# Side-chain replacements in a minibinder against a Cache domain-containing protein

The target was a Cache domain-containing protein from Pseudomonadota, possibly a single domain of it: MKYLIQTTALCLFFAGSAFANEFESELKDLASGKIAEIAASEEVVSAVIAQNGDTASYDQSKIDELDAKWREEADAVDQPMIDEVLEKPLSVYLADTQDASDGLFTEIFVMDAKGLNVGQSDVTSDFWQGDEAKWQETYSVGKGAVHVSELEEDDSTQTLQSQVSVPVFDPASGDVIGAITFGVNVENL

The starting design was a 66-residue minibinder: MSEEIRKELKKILEELRELRFELFDLKEEVEANPGEENAEEIVEAIDYAKLIIRRAMEKIFYLLKQ

Here is the predicted structure of the unmutated complex.
């Protein structure tokens, strides 16, 4: 817990900032550091490019169908669509990245240009993220974009968490090709 | 679900999380040793075991949300 305590003076003076995530500065530092490094990794970039090729023609009706199927599977014993995603090399990489974080990252998932999950360390509740700030405020914005969610307590993991999202870029073109979200245990910052 | 069973499921989740961490450490050890016999097969088995553990943990998390 280096230097995190030294920012408390700023938190004490802002009644108008009572709505701010008190860890936002630290989370943005993480976004520009380790998170950006993972977002630029070959494993993430190549998987997003490949899926964008597959999903480029999807309309909203197709997306809604897949999202509904995913949500049905999330509550079921038999989960073939979810299994297929979890078995992808990207998902193995994300699970390893989460495990290597010593409890800092509580989940990691990657979204394509349509807001559809490409890979994930843990099962998400939805397949499509395109109607959520985590995707809209990163993919649609591009360079410099970071989305930091409100703090939430996750009862299943007994952690205080915030999600941090950044865009994924194609290094060859500089284009935004997707987005990546990290659940962050703020108690381990 | 009774409070007693809920407590036992949370204990099992912690044990599964610890096993997942042990498997991750072993994977790193195998990958760091280029002379390890059957390294590729061992890593593949570890990745599969970790996936199965994550799947089991997800089912238990689902029950605990009830």
């Amino acid at each position: 817990m280096k230097y995190l305590i030294q920012t408390t003076a700023l938190c004490l003076f802002f009644a108008g900032s009572a709505f701010a995530n008190e860890f936002e500065s630290e989370l943005k530092d993480l976004a520009s550091g380790k998170i950006a490094e993972i977002a630029a990794s070959e494993e993430v970039v190549s998987a997003v490019i490949a899926q964008n090729g597959d999903t480029a023609s999807y309309d909203q009706s197709k997306i809604d169908e897949l999202d509904a199927k995913w949500r049905e599977e999330a509550d079921a014993v038999d989960q073939p669509m979810i299994d297929e995603v979890l078995e992808k090399p990207l998902s193995v990489y994300l699970a390893d990245t989460q495990d290597a974080s010593d409890g800092l990252f509580t989940e990691i998932f990657v979204m394509d240009a349509k807001g559809l999950n490409v890979g994930q360390s843990d099962v998400t509740s939805d397949f499509w993220q395109g109607d959520e700030a985590k995707w809209q405020e990163t993919y649609s914005v591009g360079k410099g974009a970071v989305h930091v969610s409100e703090l939430e307590e996750d009862d299943s993991t007994q952690t205080l968490q915030s999600q941090v999202s950044v865009p994924v870029f194609d290094p060859a073109s500089g284009d935004v090709i997707g987005a990546i979200t990290f659940g962050v245990n703020v108690e381990n910052l | 679900m009774s409070e007693e069973i809920r407590k036992e499921l949370k204990k099992i989740l912690e044990e599964l999380r610890e096993l997942r961490f042990e498997l991750f450490d072993l994977k790193e050890e195998v990958e760091a040793n280029p002379g390890e016999e059957n390294a590729e097969e061992i890593v593949e088995a570890i990745d599969y075991a970790k996936l199965i553990i994550r799947r089991a943990m997800e089912k238990i998390f689902y029950l605990l949300k009830q």

The site on the target was strongly acidic. Its helices presented Asp75, Asp83, Glu87, Asp96 and Asp99, interspersed with Ala74, Leu86, Ala95 and Ala100. Loops supplied Ala76, Val77, Gln79, Ser121, Val123, Asp155 and Ser156. The binder met this surface with two helices, the first carrying Arg20, Phe24 and Lys27, and the second its contacts from Asp47 to Phe61.

All structures and binding outcomes described here were computed, and none was measured. Each variant was made from, and compared with, the working design, meaning the best one up to that point. Replaced residues always belong to the binder.

## Phe24 to Ile

Phe24, on the first helix, lay against target Asp96, Asp99 and Ala100. The Ile variant was a far poorer predicted binder and was set aside. It could not be placed on the target with confidence. Ile branches close to the backbone, which may have kept it from covering the same patch.

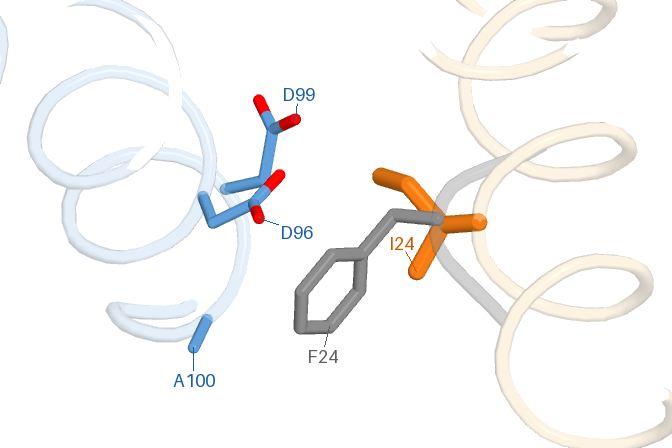
Phe24 to Ile beside target Asp96, Asp99 and Ala100, with the old side chain gray, the new one orange and the target's residues blue. The close-ups each come from a single predicted structure, whose polar contacts are dashed; the text goes by what most predictions agree on, which may be fewer bonds.

## Phe61 to Met and Tyr62 to Ile

Late in the second helix, Phe61 rested on target Ser156, while Tyr62 grazed target Asp75. The variant ranked about level with the working design, which stayed. Met61 found no lasting contact and Ile62 only brushed target Ala74, suggesting that neither ring had contributed much.

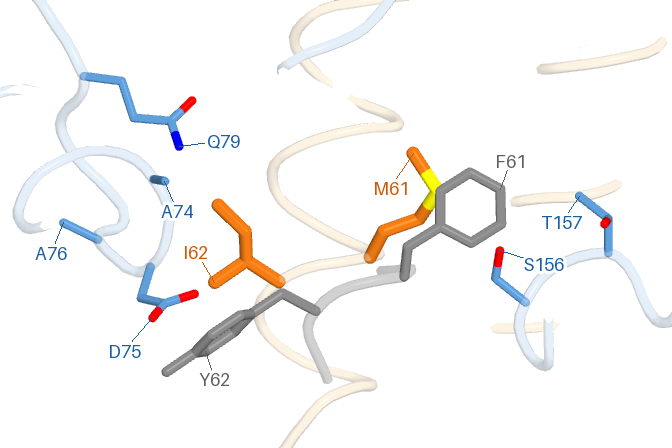
Phe61 to Met and Tyr62 to Ile, near target Ala74, Asp75 and Ser156.

## Leu51 to Phe and Arg55 to Leu

In the middle of the second helix, Leu51 packed against target Leu86 and Glu87. Arg55 hydrogen-bonded to target Gln79 and formed a salt bridge with Asp83. Together the replacements were expected to hurt badly, and they were dropped. No reliable complex emerged. Losing the positive charge facing Asp83 was a plausible cause, though this variant could not separate the two changes.

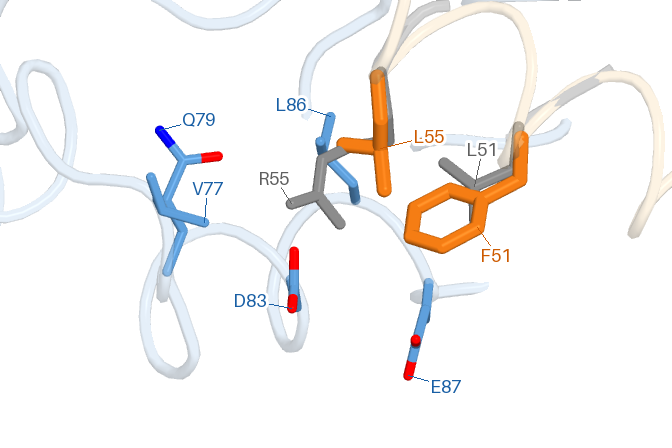
Leu51 to Phe and Arg55 to Leu, near target Gln79, Asp83, Leu86 and Glu87.

## Lys59 to Glu and Phe61 to Leu

Lys59 donated hydrogen bonds to the target backbone at Ala76 and Val77, and Phe61 touched target Ser156. This variant ranked far lower and was discarded. Its position on the target was uncertain. Glu cannot donate those bonds and brings negative charge to an acidic surface, making it the likelier culprit.

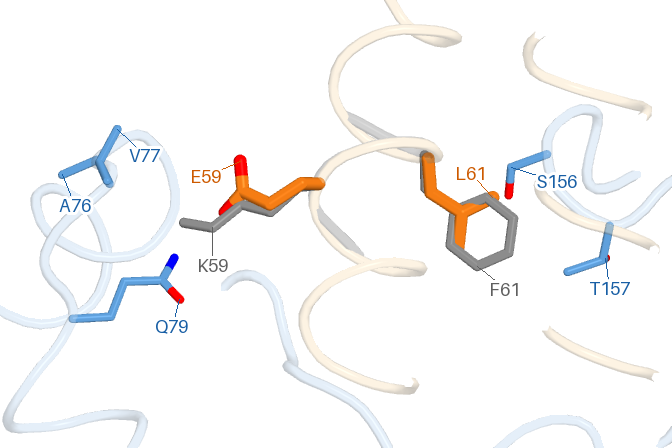
Lys59 to Glu and Phe61 to Leu, near target Ala76, Val77 and Ser156.

## Arg55 to Lys

Arg55 linked target Gln79 and Asp83. With Lys there, the variant was a better predicted binder and became the working design. Lys55 kept the salt bridge to Asp83 and packed against both Asp83 and Leu86. An unfavorable approach between binder Glu58 and target Asp122 also disappeared. The slimmer side chain probably fitted more closely while preserving the charge.

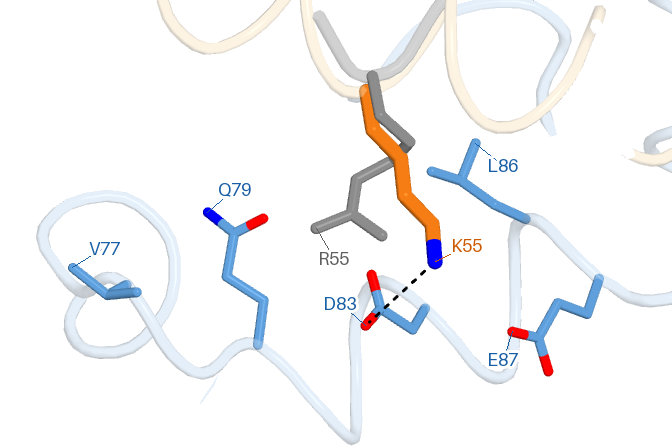
Arg55 to Lys, near target Gln79, Asp83 and Leu86.

## Lys27 to Tyr and Arg54 to Thr

Lys27 packed on target Asp96 and paired with its charge. Arg54, on the second helix, lay over target Ala95 and hydrogen-bonded to the backbone of Ser121. The result was a far poorer predicted binder, which was not kept. No convincing binding arrangement was found. Two positive charges had gone, and Thr was presumably too short to reach Ser121, but either replacement could have been responsible.

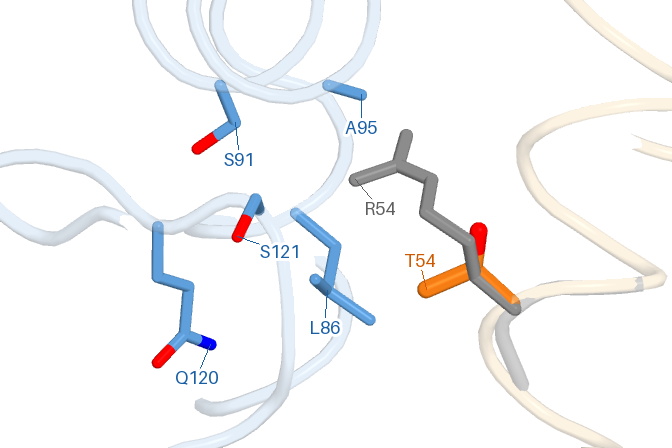
Arg54 to Thr, near target Ala95, Gln120 and Ser121.

## Phe61 to Gln

Phe61 still leaned on target Ser156. Replacing it with Gln was expected to help, and the change was carried forward. Gln61 hardly reached Ser156, so the contacts did not explain the gain. A polar side chain may simply have suited this polar edge of the site.

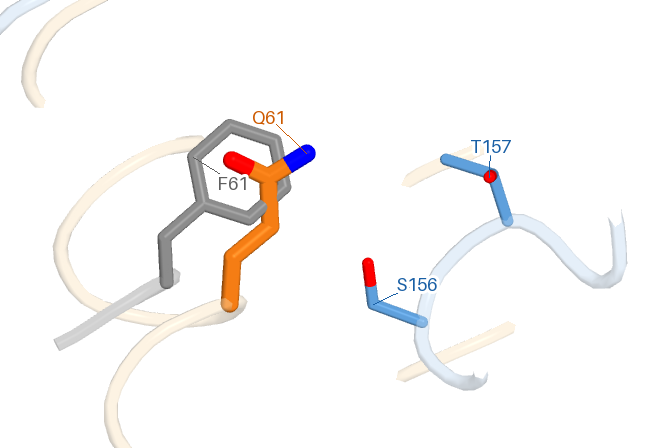
Phe61 to Gln, near target Ser156 and Thr157.

## Phe24 to Leu and Leu64 to Ala

Phe24 covered target Asp96, Asp99 and Ala100, while Leu64, near the binder's end, skimmed target Ser156. The ranking was essentially unchanged, and the working design stood. Leu24 covered the same residues. Ala64 lost touch with the target, and binder Lys65 settled on Ser156. Binder Lys10 lost a salt bridge to target Asp155, and Lys27 its packing on Asp96. Since Leu was tolerated where Ile was not, shape seemed to matter more than aromaticity at position 24.

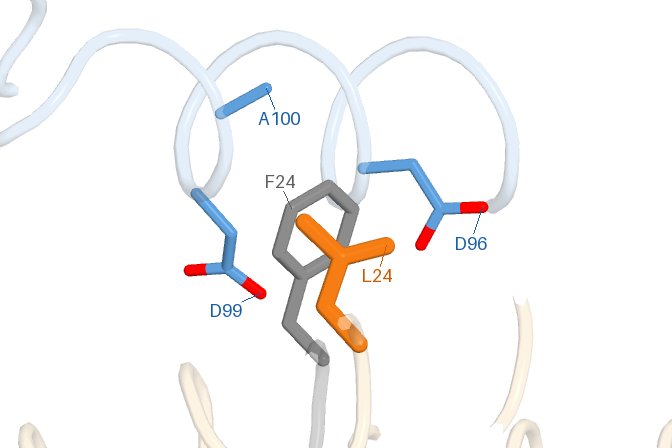
Phe24 to Leu, against target Asp96, Asp99 and Ala100.

## Arg54 to Gln and Tyr62 to His

In the working design, Arg54 packed on target Ala95, hydrogen-bonded to Gln98 and the backbones of Ala95 and Ser121, and formed salt bridges with Asp99 and Asp122. Tyr62 made only glancing contact with target Asp75. The variant ranked much lower and was abandoned. It had no dependable placement. The loss of Arg54 was the probable reason, because the shorter, neutral Gln could hardly reproduce that network.

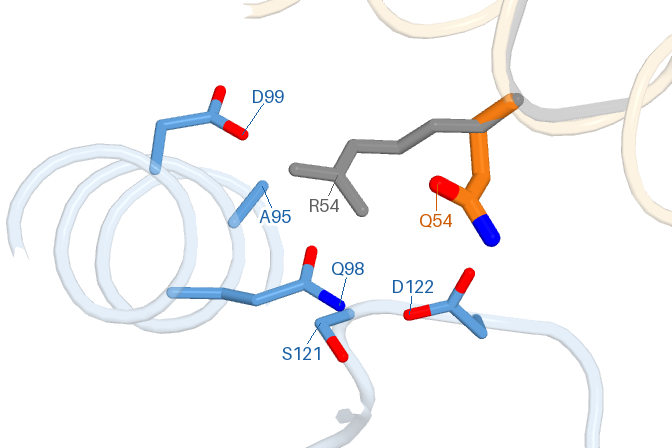
Arg54 to Gln, near target Ala95, Gln98, Asp99, Ser121 and Asp122.

## Leu51 to Phe and Glu58 to Gln

Leu51 sat on target Leu86, and Glu58, further along the helix, on target Val123. This pair gave a better predicted binder and was adopted. Phe51 spread across target Asp83, Leu86 and Glu87. Gln58 stayed on Val123 and added hydrogen bonds to Gln79 and the backbone of Ala74. Broader packing and one less negative charge may both have contributed. The tolerance of Phe51 here also pointed to Arg55 to Leu as the trouble in their earlier pairing.

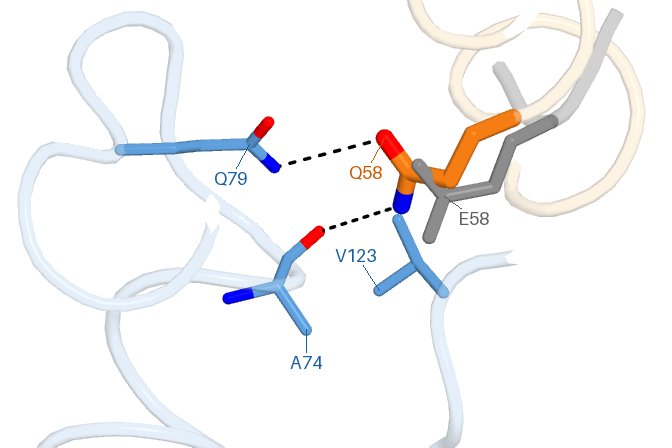
Glu58 to Gln, near target Ala74, Gln79 and Val123.

## Lys59 to Ile

Lys59 hydrogen-bonded to the backbone of target Ala76. Ile in its place was expected to hurt and was not retained. It made no persistent contact with the target. A long side chain ending in a hydrogen-bond donor apparently served this loop better than a short hydrophobic one.

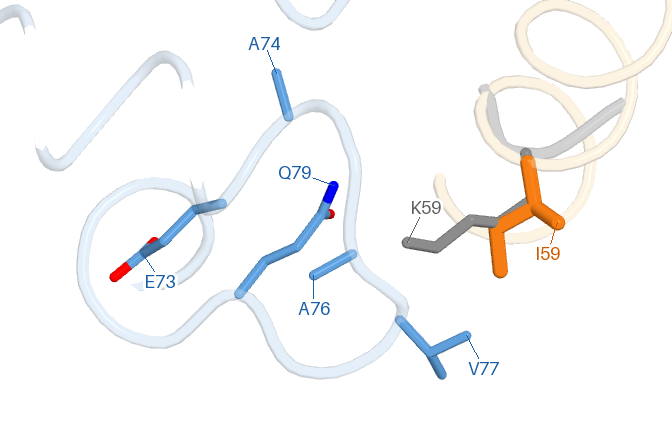
Lys59 to Ile, near target Ala76, Val77 and Gln79.

## Arg20 to Leu

Arg20, on the first helix, packed against target Asp99 and formed a salt bridge with it. The Leu variant ranked about the same, so Arg remained. Leu20 scarcely met Asp99, and binder Arg54 lost its bonds to target Asp122 and the Ala95 backbone. The salt bridge from position 20 seemed dispensable, perhaps because other basic residues lay near Asp99.

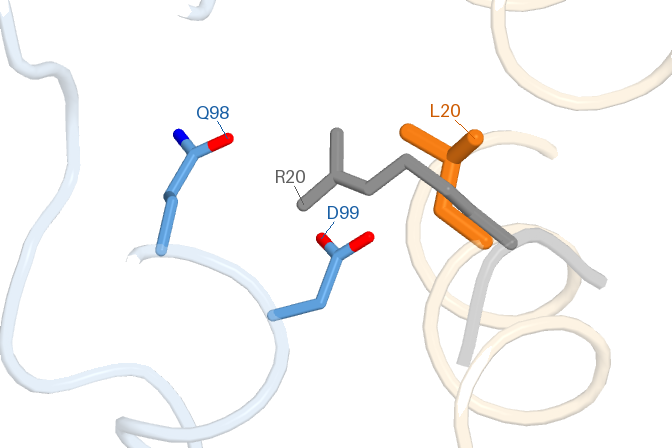
Arg20 to Leu, near target Gln98 and Asp99.

## Phe21 to Leu and Glu28 to Met

On the first helix, Phe21 touched target Asp99, whereas Glu28 had no regular partner on the target. The variant ranked higher and became the working design. Leu21 still touched Asp99, Met28 remained clear of the target, and binder Arg20 stopped packing on Asp99. These contacts offered no clear explanation, although removing a negative charge may have eased the approach to an acidic site.

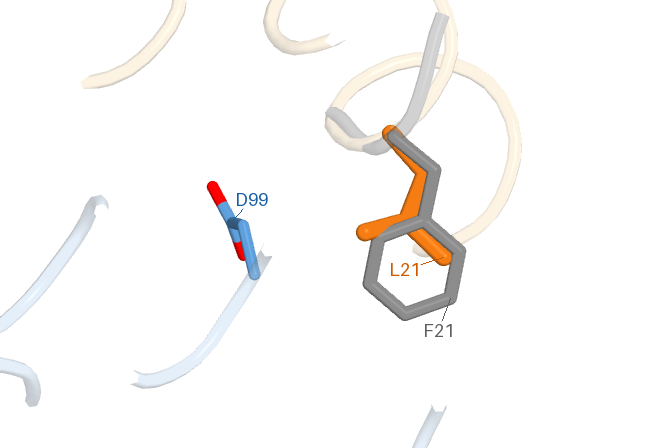
Phe21 to Leu, beside target Asp99.

## Arg20 to Leu and Phe51 to Lys

Arg20 held its salt bridge to target Asp99, and Phe51 spanned target Asp83, Leu86 and Glu87. The combination was a much poorer predicted binder and was rejected. The complex could not be modelled reliably. Leu20 alone had made little difference earlier, so suspicion fell on Lys51. Despite the neighboring acids, this position probably needed a hydrophobic group over Leu86.

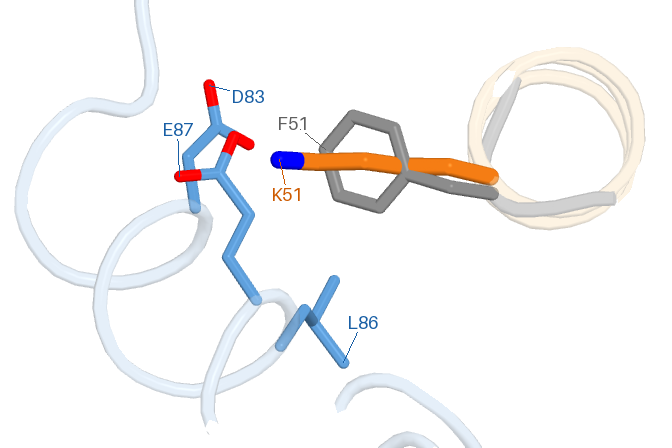
Phe51 to Lys, near target Asp83, Leu86 and Glu87.

## Arg20 to Phe and Gln58 to Arg

Arg20 was paired with target Asp99, and Gln58 rested on target Val123. These replacements were expected to hurt severely and were left behind. No trustworthy arrangement resulted. Phe20 may have been too bulky beside Asp99, or Arg58 may have crowded the binder's nearby positive charges. The two effects could not be told apart.

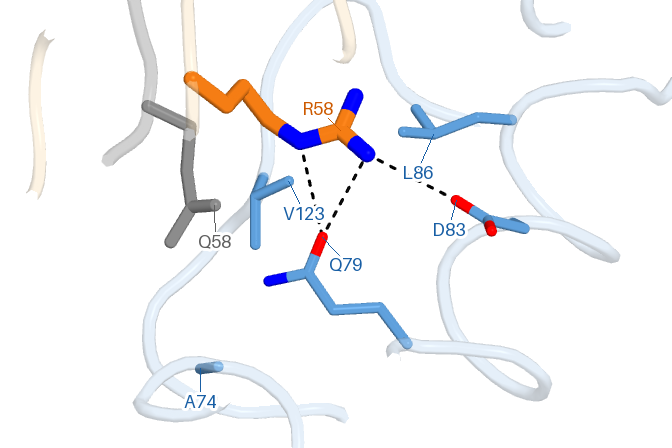
Gln58 to Arg, near target Ala74, Gln79 and Val123.

## Lys55 to Asn and Lys59 to Phe

Lys55 bonded to target Gln79 and Asp83, and Lys59 to the backbone of target Ala76. The variant ranked far below the working design, which was retained. Its binding geometry was unresolved. Both replacements removed a long, positively charged donor, and the loss was consistent with earlier variants lacking that feature at either position.

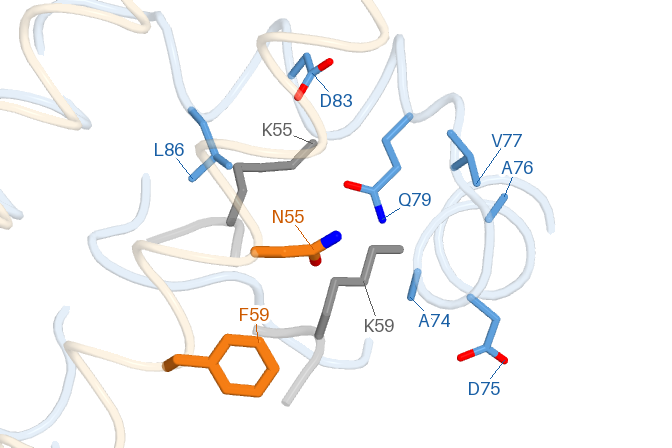
Lys55 to Asn and Lys59 to Phe, near target Ala76, Gln79 and Asp83.

## Arg20 to Lys and Gln58 to Phe

The starting contacts were again Arg20 with target Asp99 and Gln58 with target Val123. This variant was a better predicted binder, and both replacements were kept. Lys20 preserved the salt bridge and added a hydrogen bond to target Gln98, while Phe58 packed on target Ala74 and Val123. Binder Arg54 gave up its bonds to Gln98, Asp99 and the Ala95 backbone, instead packing on target Leu86 and bonding to the backbones of Leu86 and Gln120. The gain could have come from either replacement or from this rearrangement.

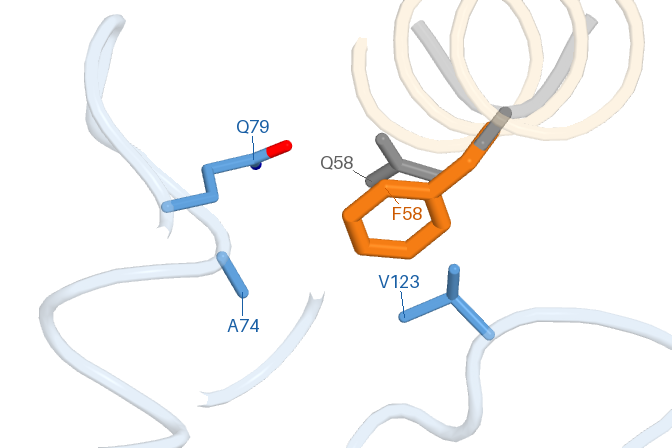
Gln58 to Phe, near target Ala74, Gln79 and Val123.

## Phe58 to Gln and Gln61 to Glu

Phe58 lay across target Ala74 and Val123, and Gln61 just reached target Ser156. The variant ranked lower and was not adopted. Gln58 stayed on Val123 and bonded to Gln79 and the Ala74 backbone, binder Lys55 regained target Gln79, and Glu61 remained marginal. Binder Arg54, however, lost its packing on target Ala95 and its backbone bonds to Leu86 and Gln120. The ring may have supported that arrangement, though the added negative charge could also have hurt.

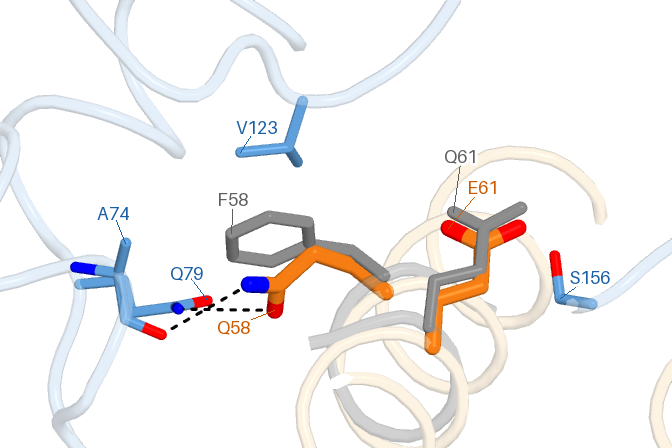
Phe58 to Gln and Gln61 to Glu, near target Ala74, Gln79, Val123 and Ser156.

## The final design

The best design overall came from Arg20 to Lys and Gln58 to Phe. It was a far better predicted binder than the start, with a confidently modelled interface. Its accumulated replacements were Arg20 to Lys, Phe21 to Leu, Glu28 to Met, Leu51 to Phe, Arg55 to Lys, Glu58 to Phe and Phe61 to Gln.

Final sequence: MSEEIRKELKKILEELRELKLELFDLKMEVEANPGEENAEEIVEAIDYAKFIIRKAMFKIQYLLKQ

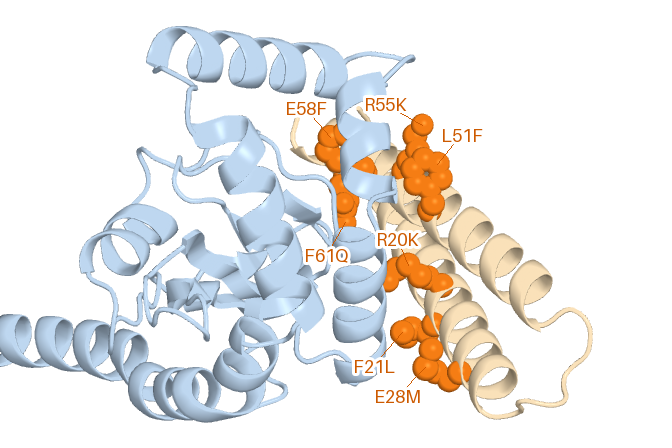
The final complex, with the target pale blue, the binder pale orange and the side chains that differ from the start as orange spheres.

## What this target wants from a binder

The predictions favored long, positively charged side chains along the second helix: Arg54 reaching the target backbone at Leu86, Gln120 and Ser121, Lys55 paired with target Asp83, and Lys59 bonded to the backbone of target Ala76. Every variant that removed one of these charges ranked lower, although most carried a second replacement. Binder Lys20, Lys27 and Lys50 met target Asp96 and Asp99, with the charge at position 20 apparently optional.

Among these charges, the predictions favored hydrophobic packing: Phe or Leu at 24 over target Asp96, Asp99 and Ala100, Phe51 over target Leu86, and Phe58 over target Ala74 and Val123. At the edge, neutral, polar Gln61 was preferred to Phe.

They argued against Ile at 24 or 59 and, less certainly because the replacements came in pairs, against added acidic residues and against Lys at 51 or Arg at 58. Even on this acidic target, positive charge was favored only at particular positions, with hydrophobic side chains covering the patches between them.